# Side-chain replacements in a minibinder against a Raf-like protein

The target was a Raf-like protein from Pseudomonadota: MEKLEIQSPAFATGAPIPKEYTQQGSDMSPPLEITNIPKGTQSLVLVCVDPDAPDPEAPKLTFVHWVAYNLPAQDLSIPEGADLENLFPGSCEGVNGRGTVGYIGPKPPIGTHRYFFKVFAVDTVLSFNEPPELKDVFNAIDGRVVQMAETMGTYKLQF

The starting design was a helical minibinder of 63 residues: QRRPTISVRESYVRFLDRLDEIGGNEAAHIRLAAKYFAWFAESERRGGELPIDELRAFLASVE

The site consisted mostly of loops. The binder's first helix lay across the target's strand residues Leu61 and Phe63 and reached its basic loop residues Arg98 and Lys107, touching Ala53, Pro54 and Pro109 along the way. The second helix met the target's Pro54, Asp55, Lys60, Ile110 and Phe159. All structures and changes in binding described here were computed, not measured. Each mutant was made from, and compared with, the best design so far, called the reference.

## 1. Phenylalanine 37 to leucine

In the binder's second helix, Phe37 rested against the target's Pro54, Asp55 and Ile110. The leucine mutant was predicted to bind much more weakly and was set aside. It could not be placed reliably on the target, so it is only an inference that, among these particular neighbours, the larger ring supplied necessary packing.

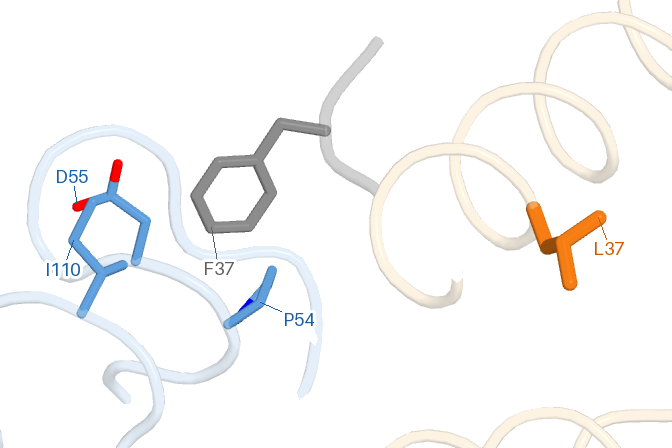
Phenylalanine 37 to leucine, overlaid on the reference pose, with the old side chain gray, the new one orange and the target's Pro54, Asp55 and Ile110 blue. The close-ups each come from a single predicted structure, whose polar contacts are dashed; only those that persist from model to model count as bonds in the text.

## 2. Alanine 38 to arginine

The next binder residue, Ala38, had no persistent contact with the target. Its replacement was predicted to be neutral, and the reference stood. Arginine found no partner either, which probably explains why so much added size and charge mattered so little.

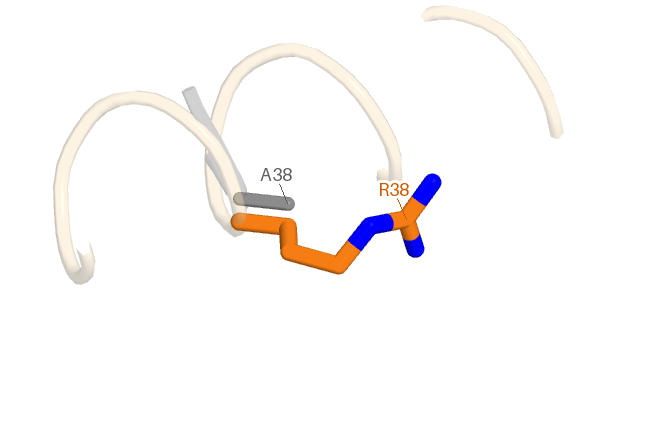
Alanine 38 to arginine, with no target residue near enough to draw.

## 3. Alanine 33 to valine

Ala33, also in the binder's second helix, made no steady contact with the target. The modelled interface improved greatly, and this mutant became the reference. Val33 packed against the target's Pro109 and Ile110, while the binder's Val8 gained a contact with target Lys60. The two extra methyl groups apparently filled a hydrophobic space that alanine had left open.

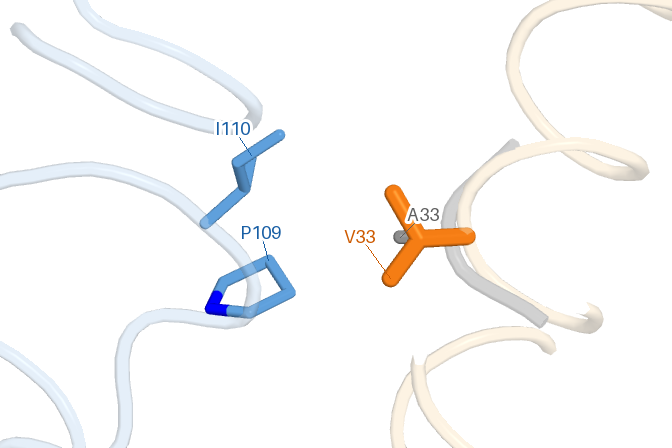
Alanine 33 to valine, beside the target's Pro109 and Ile110.

## 4. Valine 33 to isoleucine

This replacement added one carbon to the side chain lying against the target's Pro109 and Ile110. Predicted binding was essentially unchanged, so valine stayed. Isoleucine touched only Ile110 of that pair; the binder's Phe37 lost its own contact with that residue, and its Leu16 reached target Pro109. The extra bulk seemed to redistribute the packing without adding to it.

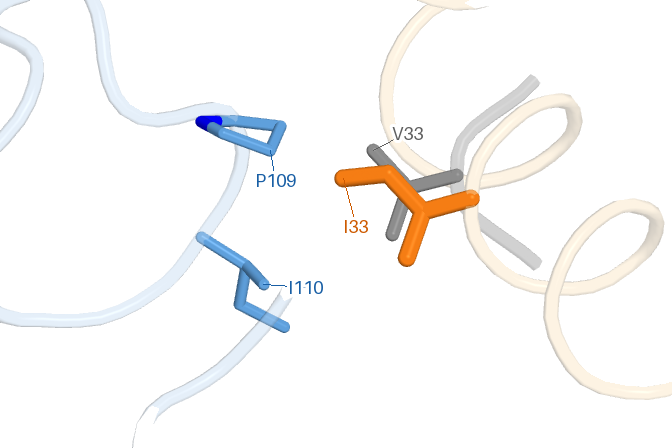
Valine 33 to isoleucine, with the target's Pro109 and Ile110.

## 5. Histidine 29 to serine

From the second helix, His29 hydrogen-bonded to the backbone of the target's Pro109 and packed against both that proline and Phe159. Serine was predicted to weaken binding greatly and was not kept. It held no steady contact with the target, presumably being too short to supply either the hydrogen bond or the ring's packing. Elsewhere, binder Val13 met target Arg98, and binder Arg9 left target Leu61.

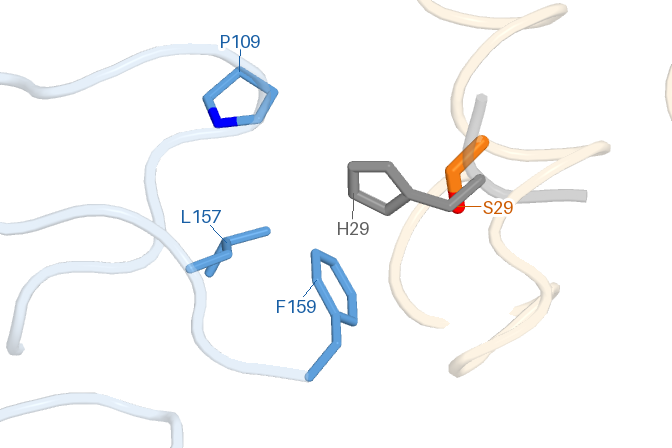
Histidine 29 to serine, near the target's Pro109, Leu157 and Phe159.

## 6. Proline 4 to arginine, arginine 9 to histidine, aspartate 53 to glutamate

Of these binder residues, only Arg9 in the first helix consistently touched the target, at Leu61; Pro4 lay in a loop and Asp53 in the third helix. The combination was expected to hurt badly and was dropped. No dependable binding geometry emerged. Lost packing at position 9 or a looser loop without proline could have contributed, but the effects could not be separated.

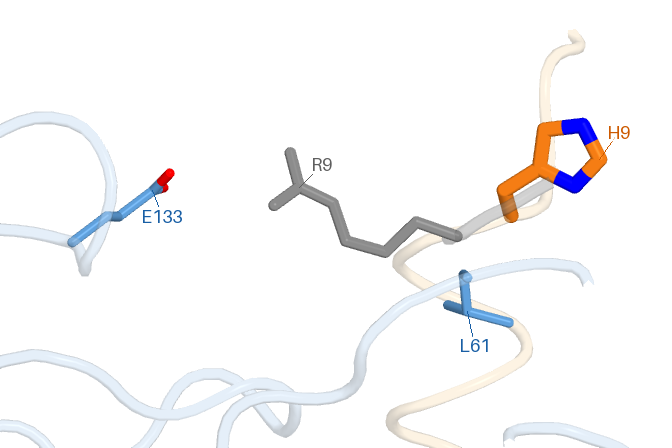
Arginine 9 to histidine, overlaid on the reference pose, with the target's Leu61 and Glu133.

## 7. Phenylalanine 15 to tyrosine

Phe15, in the binder's first helix, leaned on the target's Pro109. Tyrosine was predicted to be strongly deleterious, and phenylalanine remained. The complex was too uncertain for its contacts to be read. Since the residues differ only by a hydroxyl, the ring's tip may have had no room for it, or no partner to satisfy a buried polar group.

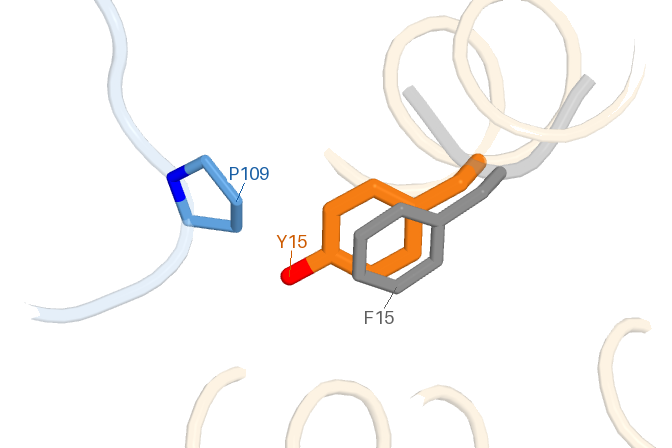
Phenylalanine 15 to tyrosine, beside the target's Pro109.

## 8. Valine 33 to serine

Here a small polar residue replaced the valine that bridged the target's Pro109 and Ile110. The modelled interface deteriorated sharply, leaving the reference in place. Serine only grazed target Pro109, and binder Val8 lost target Lys60. Taken with alanine and isoleucine, this suggested that the position needed a nonpolar side chain large enough to reach the target loop.

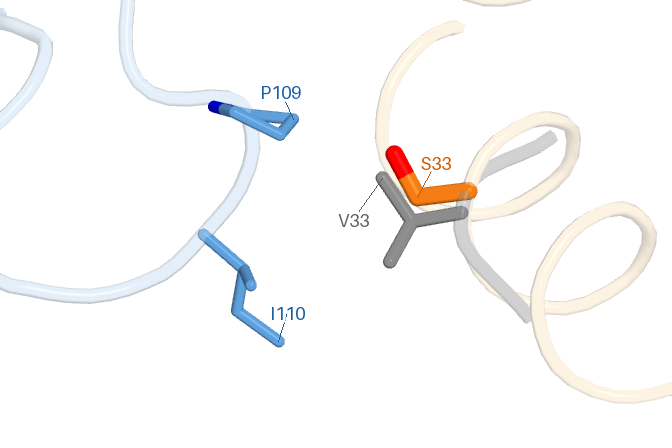
Valine 33 to serine, with the target's Pro109 and Ile110.

## 9. Leucine 16 to lysine

In the first helix, Leu16 packed against the target's Phe63 and Arg98. The mutant was predicted to bind far more weakly and was discarded. It had no well-defined position on the target. A likely difficulty was putting a positive charge into a nonpolar contact right beside an arginine.

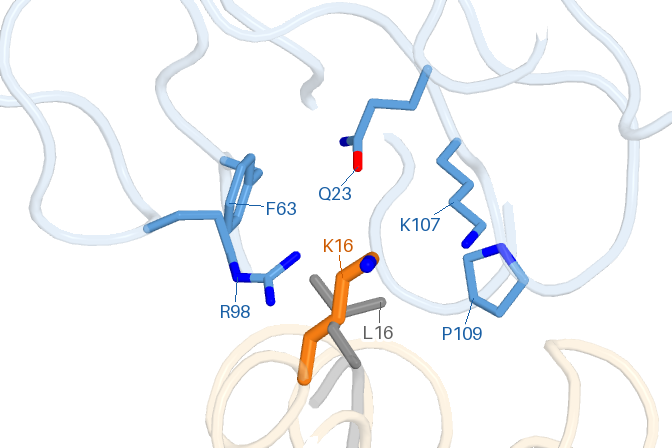
Leucine 16 to lysine, overlaid on the reference pose, among the target's Gln23, Phe63, Arg98, Lys107 and Pro109.

## 10. Arginine 9 to alanine, aspartate 17 to glutamate, aspartate 20 to leucine

Along the binder's first helix, Arg9 touched target Leu61, Asp17 formed a salt bridge with target Arg98, and Asp20 paired with both target Arg98 and Lys107. Together the replacements were predicted to weaken binding severely, and none was retained. The model gave no trustworthy arrangement. Removing the charge at position 20 was a plausible cause, although no mutant tested it alone.

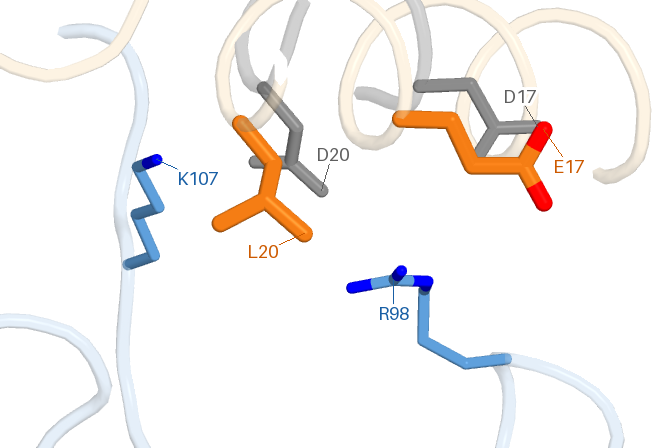
Aspartate 20 to leucine and aspartate 17 to glutamate, with the target's Arg98 and Lys107.

## 11. Glycine 24 to valine

Gly24, in the loop joining the binder's first two helices, just brushed the target's Phe159. Valine was expected to hurt considerably and was not adopted. Its own contact was equally slight, but contacts along the first helix changed: among other shifts, Leu16 traded target Phe63 for Pro109, and Arg9 hydrogen-bonded to the backbone of target Gly97. Glycine allows backbone angles that valine resists, so a strained turn may have altered how the helix sat.

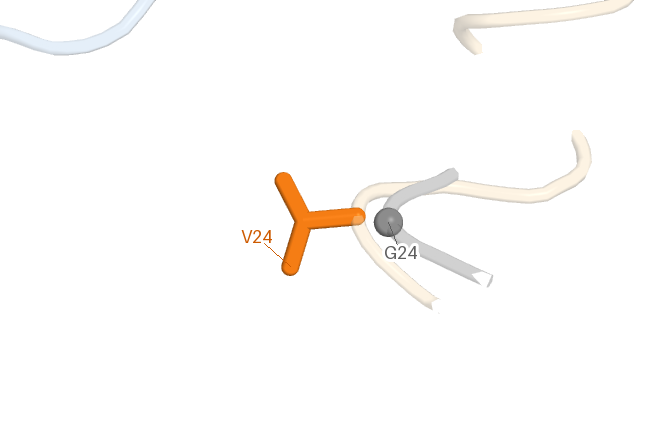
Glycine 24 to valine, with no target residue close enough to show.

## 12. Phenylalanine 15 to isoleucine

This mutant exchanged the ring resting on the target's Pro109 for a branched aliphatic group. The replacement was predicted to be neutral, and the reference was unchanged. Ile15 made no lasting target contact. That contact therefore seemed dispensable, and tyrosine's earlier penalty more likely came from accommodating its hydroxyl.

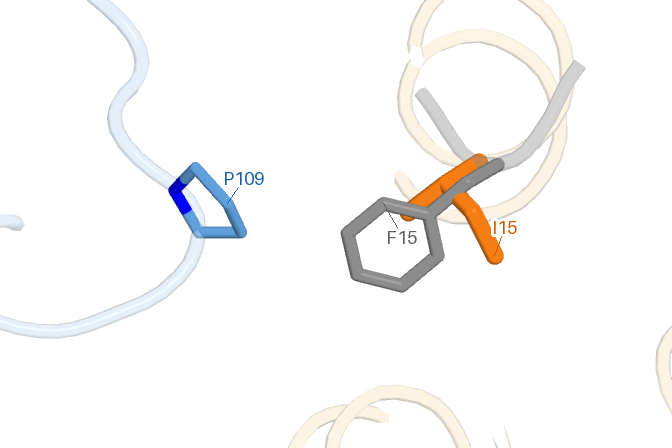
Phenylalanine 15 to isoleucine, near the target's Pro109.

## 13. Leucine 16 to glutamate, histidine 29 to aspartate, phenylalanine 37 to leucine

All three binder residues lay in the interface: Leu16 on the target's Phe63 and Arg98, His29 on its Pro109 and Phe159, and Phe37 on its Pro54, Asp55 and Ile110. The set was predicted to be highly deleterious and was abandoned. No reliable complex was obtained. Placing carboxylates at two packing positions was probably costly, but no single replacement could be blamed.

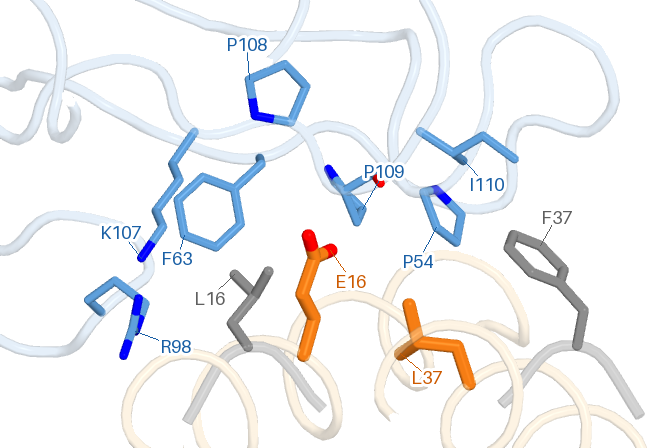
Phenylalanine 37 to leucine and leucine 16 to glutamate, overlaid on the reference pose, with target residues including Pro54, Phe63, Arg98 and Ile110.

## 14. Arginine 9 to tryptophan, glutamate 26 to leucine, valine 33 to leucine

The binder's Arg9 touched target Leu61, while in its second helix Glu26 lay against target Phe159 and Val33 against target Pro109 and Ile110. This mutant was predicted to bind much more weakly and went no further. Its placement was uncertain. The bulky indole or leucine's different branching at position 33 might have crowded the interface, though neither was tested separately.

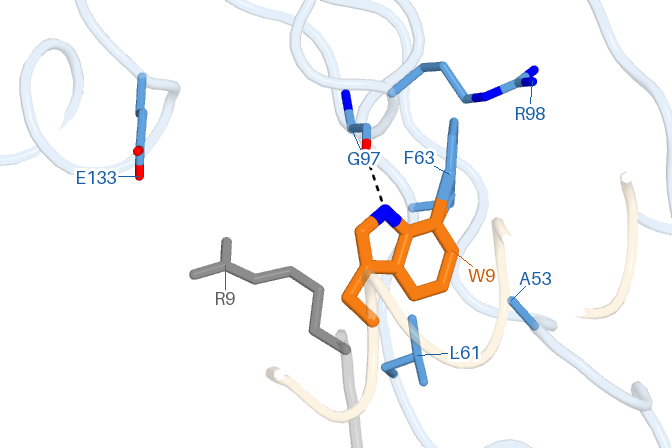
Arginine 9 to tryptophan, with target residues including Leu61, Phe63, Arg98 and Glu133.

## 15. Tyrosine 12 to valine

Tyr12 reached from the first helix into a patch formed by the target's Ala53, Pro54, Leu61, Phe63 and Pro109. Valine was predicted to weaken binding drastically, so tyrosine stayed. The mutant found no convincing seat on the target. A short side chain presumably could not span the separate nonpolar surfaces that the ring had linked.

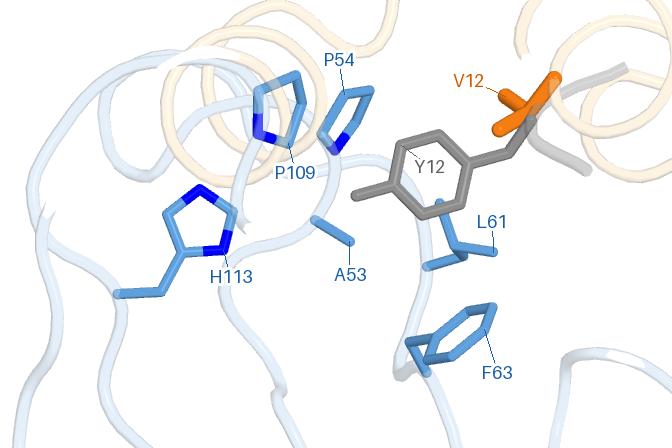
Tyrosine 12 to valine, overlaid on the reference pose, with the target's Ala53, Pro54, Leu61, Phe63, Pro109 and His113.

## 16. Histidine 29 to lysine

A long, flexible side chain replaced the ring that hydrogen-bonded to the target's Pro109 backbone and lay against its Phe159. The modelled interface deteriorated markedly, and histidine was retained. Lysine made no such bond and only skimmed target Phe159, while binder Val33 lost target Pro109. As with serine, being able to donate a hydrogen bond was apparently insufficient without the ring's shape.

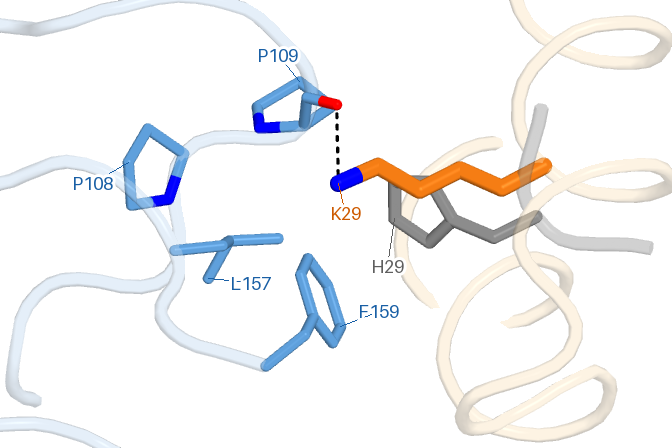
Histidine 29 to lysine, near the target's Pro108, Pro109, Leu157 and Phe159.

## 17. Glycine 23 to glutamate

Gly23 sat in the loop after the binder's first helix, without a regular partner on the target. The mutant was predicted to bind more tightly and became the reference. Glu23 formed a salt bridge with target Lys107, although binder Val33 lost its contact with target Pro109. The gain probably came from extending the binder's acidic row of Asp17 and Asp20 along the target's basic patch.

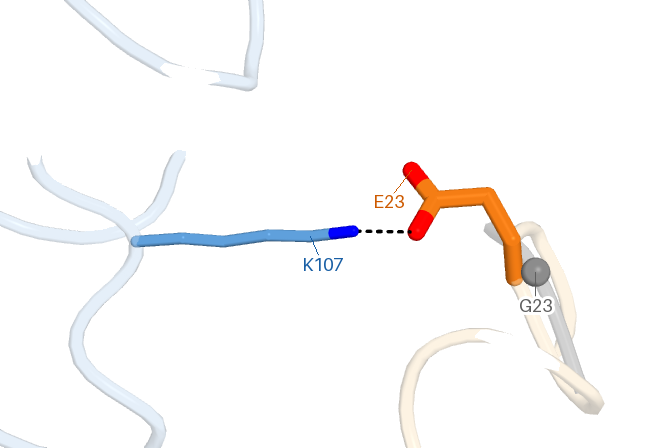
Glycine 23 to glutamate, with the target's Lys107.

## 18. Valine 8 to phenylalanine, phenylalanine 15 to methionine, aspartate 20 to glutamate

In the first helix, Val8 touched the target's Lys60 and Leu61, Phe15 its Pro109, and Asp20 its Arg98 and Lys107. The combination was expected to hurt substantially and was not carried forward. Phe8 added target Pro54 and Met15 kept target Pro109, but Glu20 bridged only to target Arg98. Binder Tyr36 lost target Pro54, and binder Val33 exchanged target Ile110 for Pro109. The new ring may have displaced the second helix, and the missing salt bridge may also have mattered.

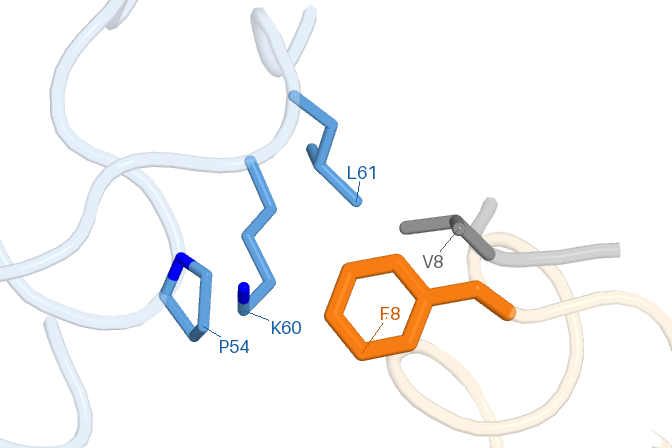
Valine 8 to phenylalanine, with the target's Pro54, Lys60 and Leu61.

## 19. Glutamate 10 to aspartate, phenylalanine 37 to leucine, phenylalanine 40 to leucine

Glu10 in the first helix had no stable target contact; in the second, Phe37 now touched the target's Pro54 and Asp55, and Phe40 its Lys60. The set was predicted to be beneficial, and all three replacements were kept. Leu37 held both contacts and added target Ile110, Leu40 packed against target Pro54 instead of Lys60, and binder Val33 regained target Pro109. Asp10 still had no partner.

Leucine 37 alone had been predicted to be very deleterious in the starting design. Its effect thus seemed to depend on its surroundings, perhaps on Val33 and Leu40 a helical turn to either side, and none of the three replacements could take sole credit.

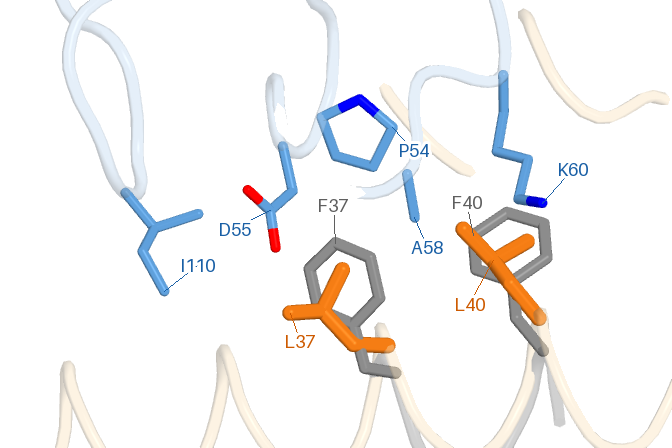
Phenylalanines 37 and 40 to leucine, with the target's Pro54, Asp55, Ala58, Lys60 and Ile110.

## The best design and what the predictions favored

Mutant 19 was the best design overall: QRRPTISVRDSYVRFLDRLDEIEGNEAAHIRLVAKYLAWLAESERRGGELPIDELRAFLASVE

It differed from the start by Asp10, Glu23, Val33, Leu37 and Leu40, and was predicted to bind far more tightly, through a confidently modelled interface.

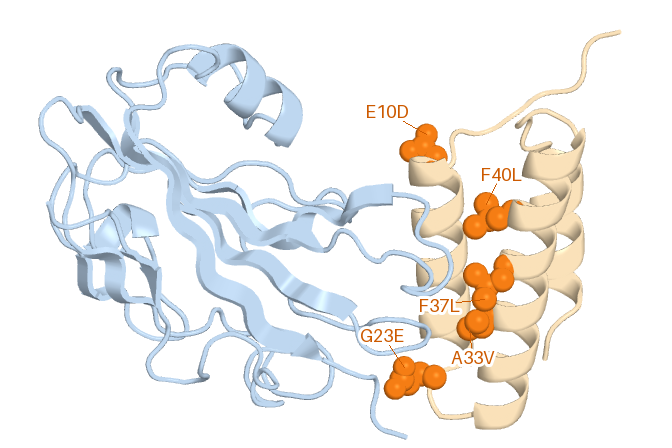
The whole final complex, with the target pale blue, the binder pale orange and the side chains that differ from the start as orange spheres.

The predictions favored a closely fitted nonpolar centre. On the binder, that meant the ring of Tyr12 spanning the target's Pro54, Leu61, Phe63 and Pro109, leucine at 16 against target Phe63, and valine or isoleucine at 33 against target Ile110. Histidine was preferred at 29, where it combined packing with a hydrogen bond to the target's Pro109 backbone. Position 15 accepted phenylalanine or isoleucine, and leucines at 37 and 40 were supported only as part of the final combination.

Around that centre, the models favored acidic binder residues at 17, 20 and 23, facing the target's Arg98 and Lys107, though only position 23 was tested alone. The final model also paired binder Glu44 with target Lys60 and binder Arg9 with target Glu133. The predictions argued against valine at binder position 12, tyrosine at 15, a charge at 16, losing the ring at 29, a very small side chain at 33, and valine in place of the loop glycine at 24.